Design review of a nanobody against YozC

The target is the uncharacterized protein YozC from Bacillus subtilis.

Target sequence: MIHKNWLEKETIKKVKCVQTNAKKYIVNRVLTPGKEYEVKNETEEFLFVVDNTNKVGGYYKEYFEEM

Starting nanobody, numbered sequentially along the chain: EVQLVESGGGLVQPGGSLTLSCAASGSTSDILIMAWYRQAPGKKRELVAGIVRDGLKEYADSVKGRFTISRDNAKNSVYLQMNSLRAEDTAVYYCAVQKLGNSDNEHWGQGTLVTVSS

Computed backbone of the complex, before any changes:
Amino acid sequence: MIHKNWLEKETIKKVKCVQTNAKKYIVNRVLTPGKEYEVKNETEEFLFVVDNTNKVGGYYKEYFEEM
Amino acid sequence: EVQLVESGGGLVQPGGSLTLSCAASGSTSDILIMAWYRQAPGKKRELVAGIVRDGLKEYADSVKGRFTISRDNAKNSVYLQMNSLRAEDTAVYYCAVQKLGNSDNEHWGQGTLVTVSS
């Protein structure tokens, strides 16, 4: 799948998870507030990060803050 | 649960064009990525094109400049415009979707056959 190739990409930046309940989607199974995550790709609305499962997932940017 | 229905496959001459369509139904509100894959006989399945909900597109090098992916988020549908078709584009084309979160949330269609031959 597309994001499997992104796991091999150079990390663009790191971000910190600050919440897991936004846009009516709760992601507390795969993100933990306070943890840092490597960003592999970015669109206007989404960050694609290596999540708690060690796979790339796509998430709304408002779950995170820049470091 | 997501169901995917591909359409638009068929027989076409080299240099011709086809448009593939895929409609998603069921649990569609969290679909993030829609994509087209293809598998030719004796080959591994390969990505053809993908599109993120907010418009980022990605293409295989072999189809850049000939194929265009697009999506209609209101209809939960993805399209592949295939122009300048070649014999090597002959394959079963699969629609795939990925939801918000990691890759374990992927769903596949049954495929539609495209044959490029004189």

None of these binders has been made or tested, and all structures and binding effects are predictions.

With isoleucine in place of Asp54 in CDR2, the binder is predicted to bind less avidly. The aspartate hydrogen-bonds to the target's Thr43 and to the backbone of its Glu44 and Glu45. Isoleucine cannot make these bonds and finds no steady contact, which probably explains the loss. The starting design remains the baseline.

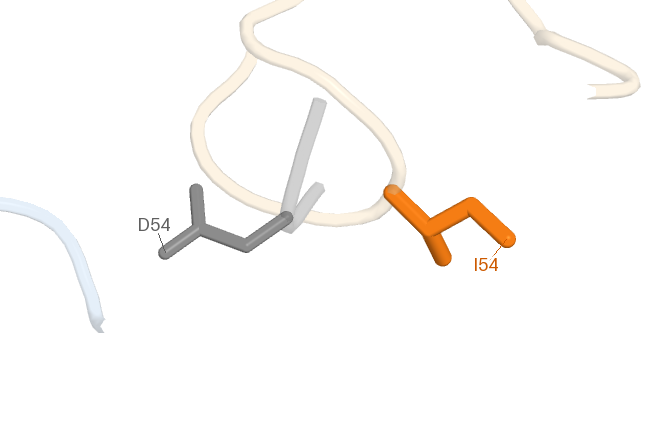
Isoleucine in place of Asp54, with the old binder laid onto the new pose: old side chains are gray, new ones orange and target residues blue, though none is near enough to draw here. The close-ups each come from a single predicted structure, whose polar contacts are dashed; the text counts only contacts that most of the models share.

Modeling suggests that aspartate in place of Gln98 in CDR3 gains a little affinity. Both residues touch the target's Met1 and hydrogen-bond to its His3, so the gain may arise elsewhere, perhaps in a new bond between binder Asn102 and target Asp51. This variant becomes the baseline.

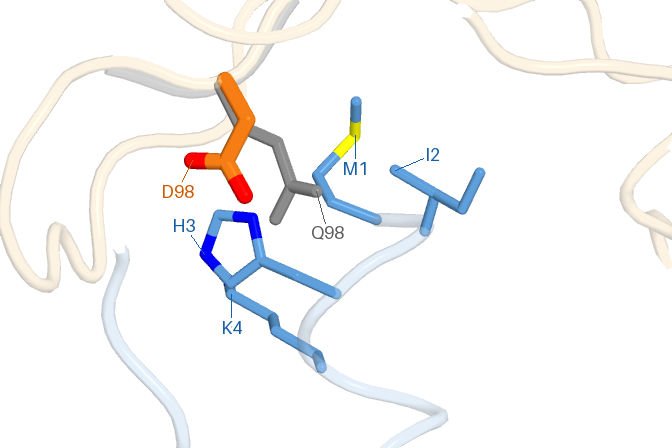
Aspartate in place of Gln98, with target Met1, Ile2, His3 and Lys4.

With serine in place of Val52, tryptophan in place of Arg53 and phenylalanine in place of Lys99, predicted binding is far worse. In the baseline, the two CDR2 residues cover the target's Phe46 and Phe48, while Lys99 has no steady partner. The variant yields no reliable pose, so contacts cannot assign the blame.

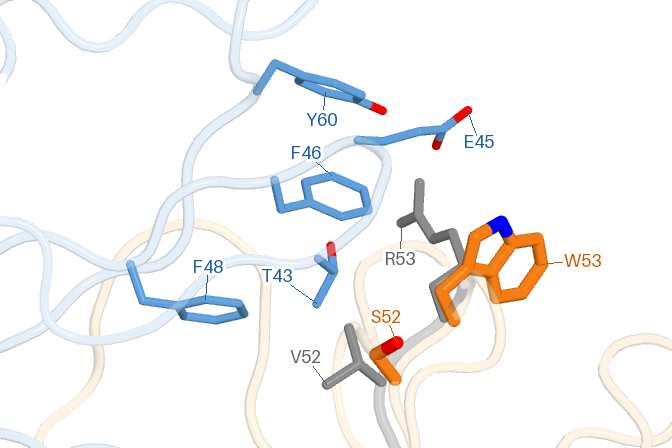
Serine and tryptophan in place of Val52 and Arg53, with target Thr43, Phe46, Phe48 and Tyr60.

With lysine in place of Asp54, affinity is estimated to be far below the baseline's. Lysine replaces a like-charge pairing with a salt bridge to the target's Glu45, but gives up the hydrogen bonds to that loop. As with isoleucine, losing those bonds seems to be what counts.

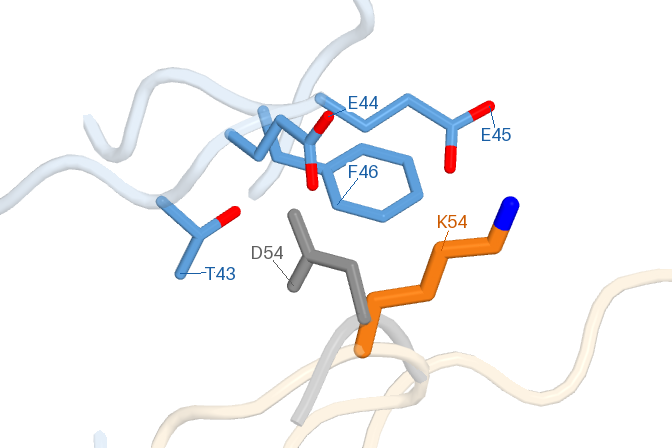
Lysine in place of Asp54, with target Thr43, Glu44, Glu45 and Phe46.

With phenylalanine in place of Leu100 in CDR3, the modeled grip probably loosens. The ring meets the same target aromatics as leucine: Tyr25, Phe46 and Tyr60. Any cost may come from shifts elsewhere, such as binder Ile33 leaving target Phe48.

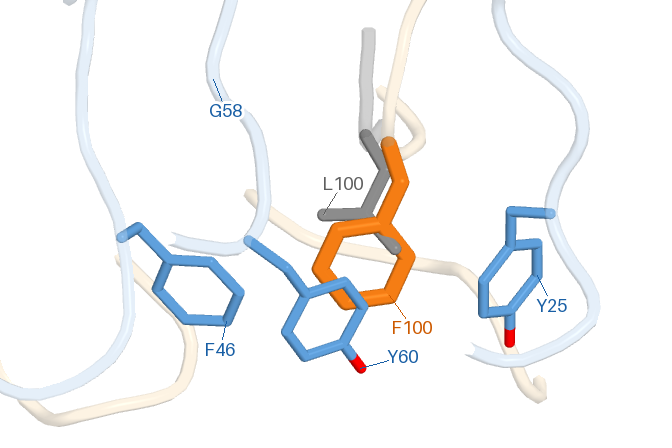
Phenylalanine in place of Leu100, with target Tyr25, Phe46 and Tyr60.

With tryptophan in place of Arg53 alone, the binder is expected to bind less avidly. Tryptophan still lies against the target's Phe46 but loses arginine's hydrogen bond to target Tyr60. The site appears to suit a side chain that offers both a greasy stem and a polar tip.

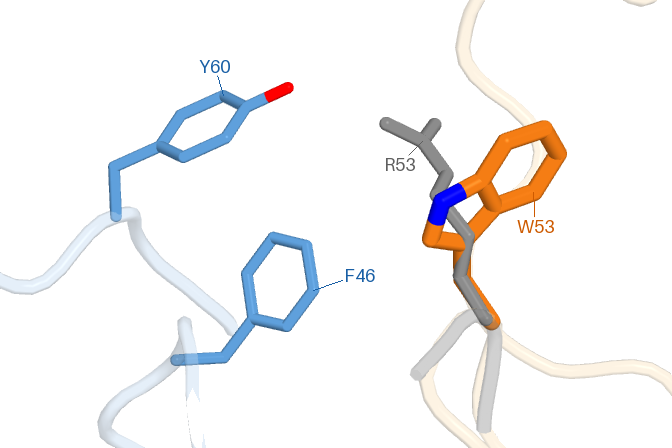
Tryptophan in place of Arg53, with target Phe46 and Tyr60.

Modeling suggests that tryptophan in place of Leu100 costs affinity. Of leucine's target partners, it keeps Tyr25 and loses Phe46 and Tyr60. The double ring is probably too bulky to settle among them.

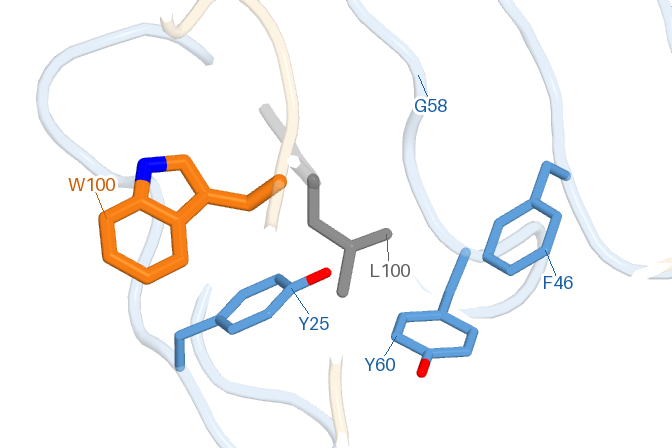
Tryptophan in place of Leu100, with target Tyr25, Phe46 and Tyr60.

With valine in place of Ile33, arginine in place of Leu56 and tyrosine in place of Leu100, predicted binding is about the same. Tyr100 keeps leucine's partners and adds hydrogen bonds to the target's Tyr63 and Tyr60 backbone. Arg56 bonds to the backbone of target Glu42, while Val33 in CDR1 trades target Phe48 for Met1. Gains and losses may cancel, and the baseline stays.

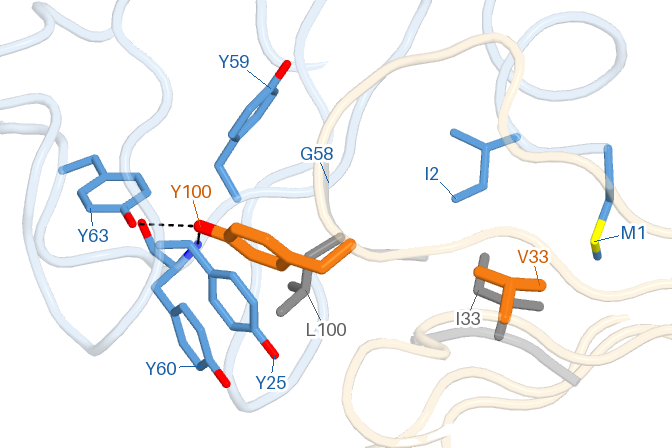
Tyrosine and valine in place of Leu100 and Ile33, with target Met1, Ile2, Tyr25, Tyr60 and Tyr63.

With tryptophan in place of Asn102 in CDR3, estimated affinity is close to the baseline's. Hydrogen bonds to the target's Asp51 and Thr53 disappear, and the ring only grazes its His3. Those bonds therefore seem dispensable, though the mutation is not kept.

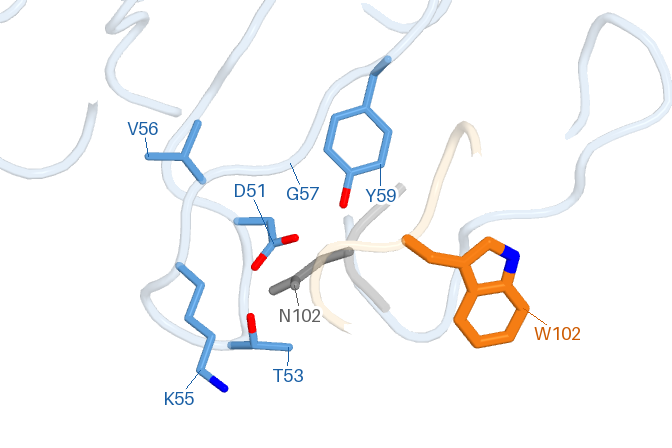
Tryptophan in place of Asn102, with target Asp51, Thr53, Lys55 and Tyr59.

With valine in place of Asp30, histidine in place of Lys99 and aspartate in place of Glu106, the computed grip neither tightens nor loosens. Val30 rests on the target's Tyr25 as aspartate does, and His99, like lysine, has no steady partner. Asp106 forms a salt bridge with target Lys4, but the set brings no net benefit and is dropped.

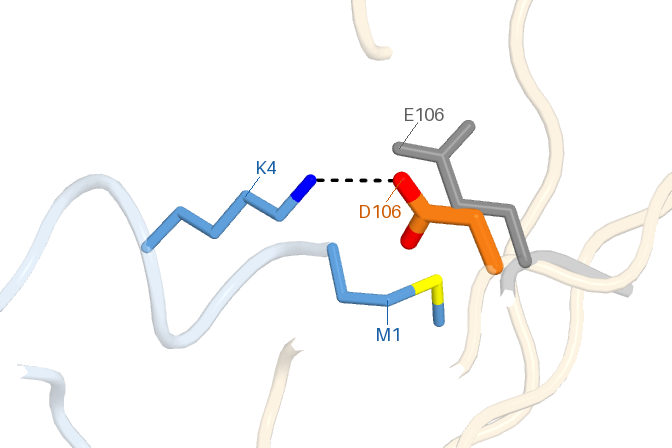
Aspartate in place of Glu106, with target Met1 and Lys4.

With isoleucine in place of Arg53, aspartate in place of Glu58 and glycine in place of Asn102, the binder is predicted to bind less avidly. Each position loses hydrogen bonding to the target: the first to Tyr60, the second to Trp6, and the third to Asp51 and Thr53. The earlier single mutation of Arg53 makes that position a suspect, but this variant does not isolate it.

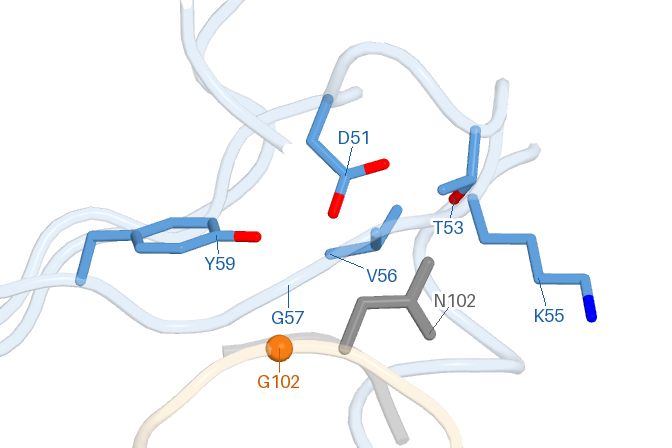
Glycine in place of Asn102, with target Asp51, Thr53 and Tyr59.

Modeling suggests that with tyrosine in place of Ala35 in CDR1, the binder retains its affinity. Where alanine has no steady contact, tyrosine reaches the target's Met1 and Ile2 and bonds to the backbone of its Ile2 and His3. Binder Asn102 meanwhile loses its hydrogen bonds. The added contacts yield no net gain, and alanine stays.

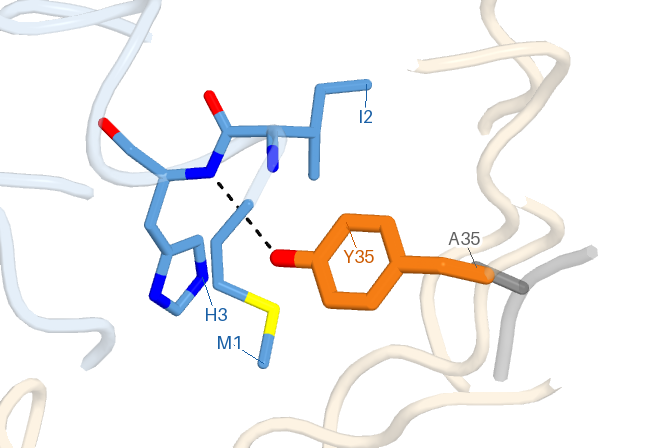
Tyrosine in place of Ala35, with target Met1, Ile2 and His3.

With tryptophan in place of Glu58, proline in place of Gly101 and glycine in place of Asn102, predicted binding is better. Trp58 in CDR2 exchanges a hydrogen bond to the target's Trp6 for nonpolar contact with that ring and with Ile2 in the same helix. Pro101 settles against target Tyr25 and Val27, while Gly102 takes over from position 101 the backbone hydrogen bond to target Gly58. Burying more hydrophobic surface while keeping that bond is a likely explanation, though no single mutation can be credited. All three enter the baseline.

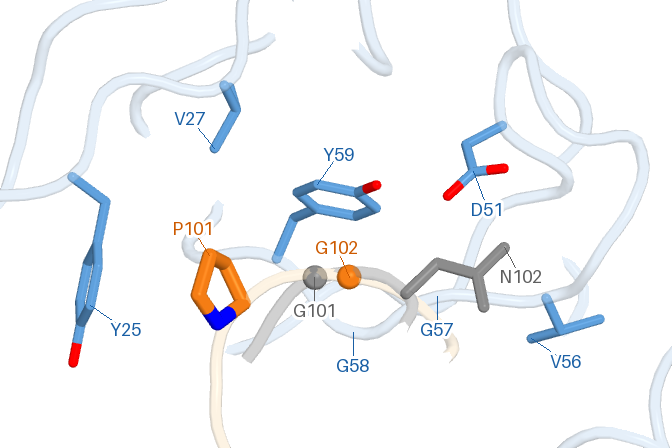
Glycine and proline in place of Asn102 and Gly101, with target Tyr25, Val27, Gly58 and Tyr59.

With leucine in place of Lys99, affinity is estimated to be higher than the baseline's. Neither side chain holds a contact with the target, so the effect is presumably indirect, perhaps through the shape of CDR3. Binder Pro101 now also touches target Tyr59, and binder Asp30 gains a salt bridge with target Lys24. Leu99 is carried forward.

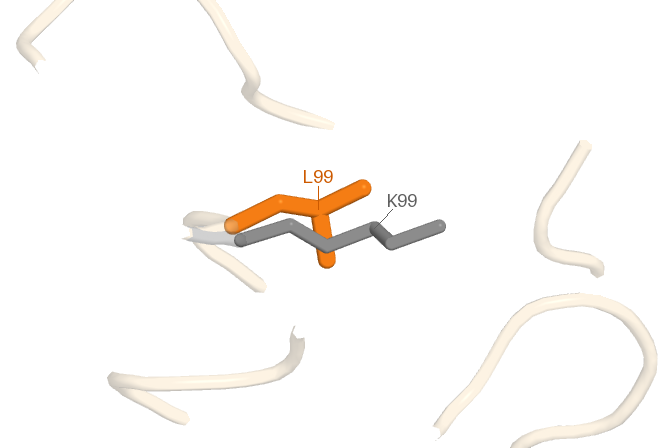
Leucine in place of Lys99, with no target residue near enough to draw.

With alanine in place of Ser103 in CDR3, the predicted grip is essentially unchanged. Serine's hydrogen bond to the target's Thr53 goes, and alanine merely brushes that area. As with Asn102, bonding to this threonine seems to add little. The baseline keeps serine.

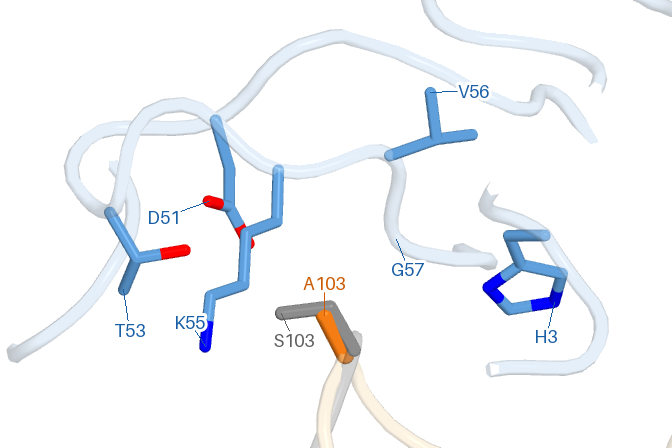
Alanine in place of Ser103, with target Asp51, Thr53 and Lys55.

With tyrosine in place of Trp58, leucine in place of Pro101 and glutamine in place of Gly102, the binder is expected to bind far less avidly. Tyr58 and Leu101 keep their predecessors' partners, but Gln102 loses the backbone bond to the target's Gly58, and binder Asp30 lets go of target Lys24 and Tyr25. Proline and glycine may support a turn that their replacements adopt poorly.

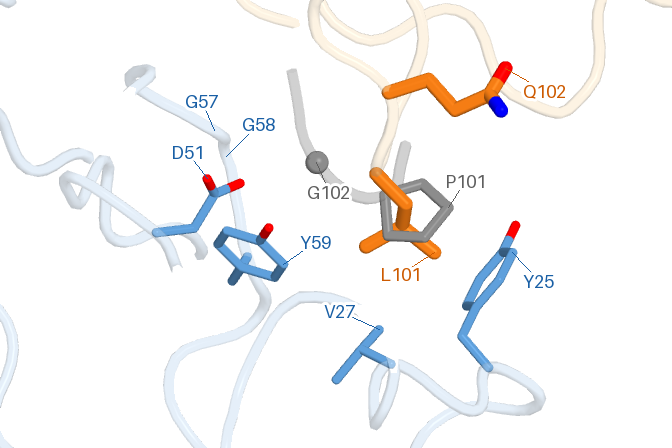
Leucine and glutamine in place of Pro101 and Gly102, with target Tyr25, Val27, Gly58 and Tyr59.

Modeling suggests that with methionine in place of Ile33, valine in place of Leu100 and glutamine in place of Gly102, affinity falls sharply. Met33 adds contact with the target's Met1, but the shorter Val100 no longer reaches target Phe46. Gln102 leans on target Gly57 and Tyr59 without bonding to Gly58. Both Gln102 variants lose this bond, which implicates the mutation without isolating it.

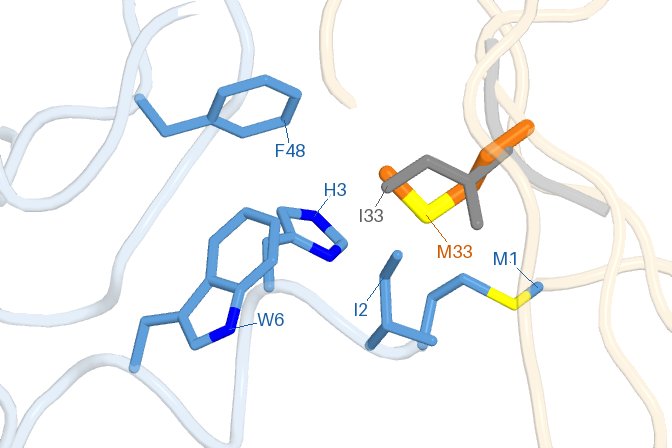
Methionine in place of Ile33, with target Met1, Ile2, His3 and Phe48.

With glutamine in place of Ser29, leucine in place of Ala35 and methionine in place of Asp98, predicted binding is worse. Position 29 stays at the fringe, and position 35 still touches the target's Ile2. Met98 reaches target Phe48 and Gly57 but loses aspartate's hydrogen bond to the Ile2 backbone. That loss may contribute, as may reduced packing by binder Asp30, Ile33 and Asp54.

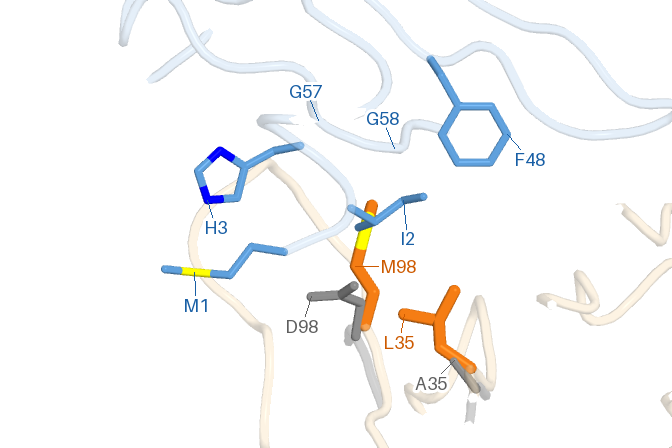
Methionine and leucine in place of Asp98 and Ala35, with target Ile2, Phe48 and Gly57.

The best design overall carries Trp58, Asp98, Leu99, Pro101 and Gly102. It is predicted to bind far better than the start, with moderate confidence in the modeled interface.

Final sequence: EVQLVESGGGLVQPGGSLTLSCAASGSTSDILIMAWYRQAPGKKRELVAGIVRDGLKWYADSVKGRFTISRDNAKNSVYLQMNSLRAEDTAVYYCAVDLLPGSDNEHWGQGTLVTVSS

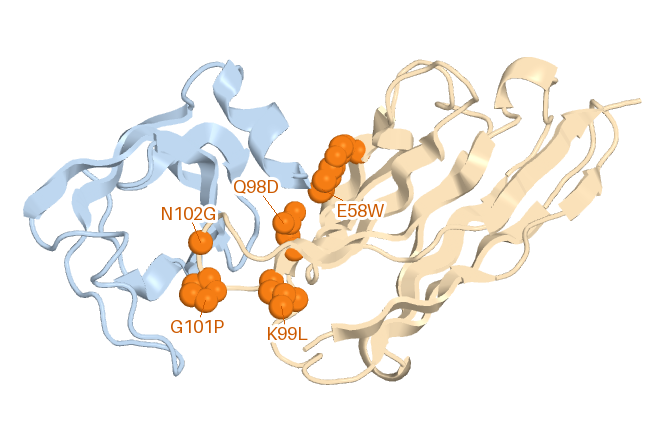
The final complex, with the target pale blue, the binder pale orange and side chains that differ from the start as orange spheres.

The predictions favor a binder that covers YozC's exposed hydrophobic residues with side chains of fitting size. Binder Leu32, Ile33 and Val52 gather around target Phe48, and binder Leu100 sits among target Tyr25, Phe46 and Tyr60. Trp58, Pro101 and Gly102 are favored as a set, covering the target's Trp6 and Val27 while keeping a backbone bond to its Gly58. The favored polar anchors are Asp54 for the target loop from Thr43 to Glu45, Arg53 for target Tyr60 and, more modestly, Asp98 for the target's N-terminus. Leucine is preferred to lysine at binder position 99 despite making no steady contact.

The predictions argue against replacing Asp54, even to match the neighboring charge, against tryptophan at binder positions 53 or 100, and probably against phenylalanine at 100 or disturbing the Pro101 and Gly102 pair. Variants with extra polar contacts to the target's Lys4, Glu42 or Tyr63 show no clear computed gain, so such contacts deserve less weight than preserving the anchors and the hydrophobic fit.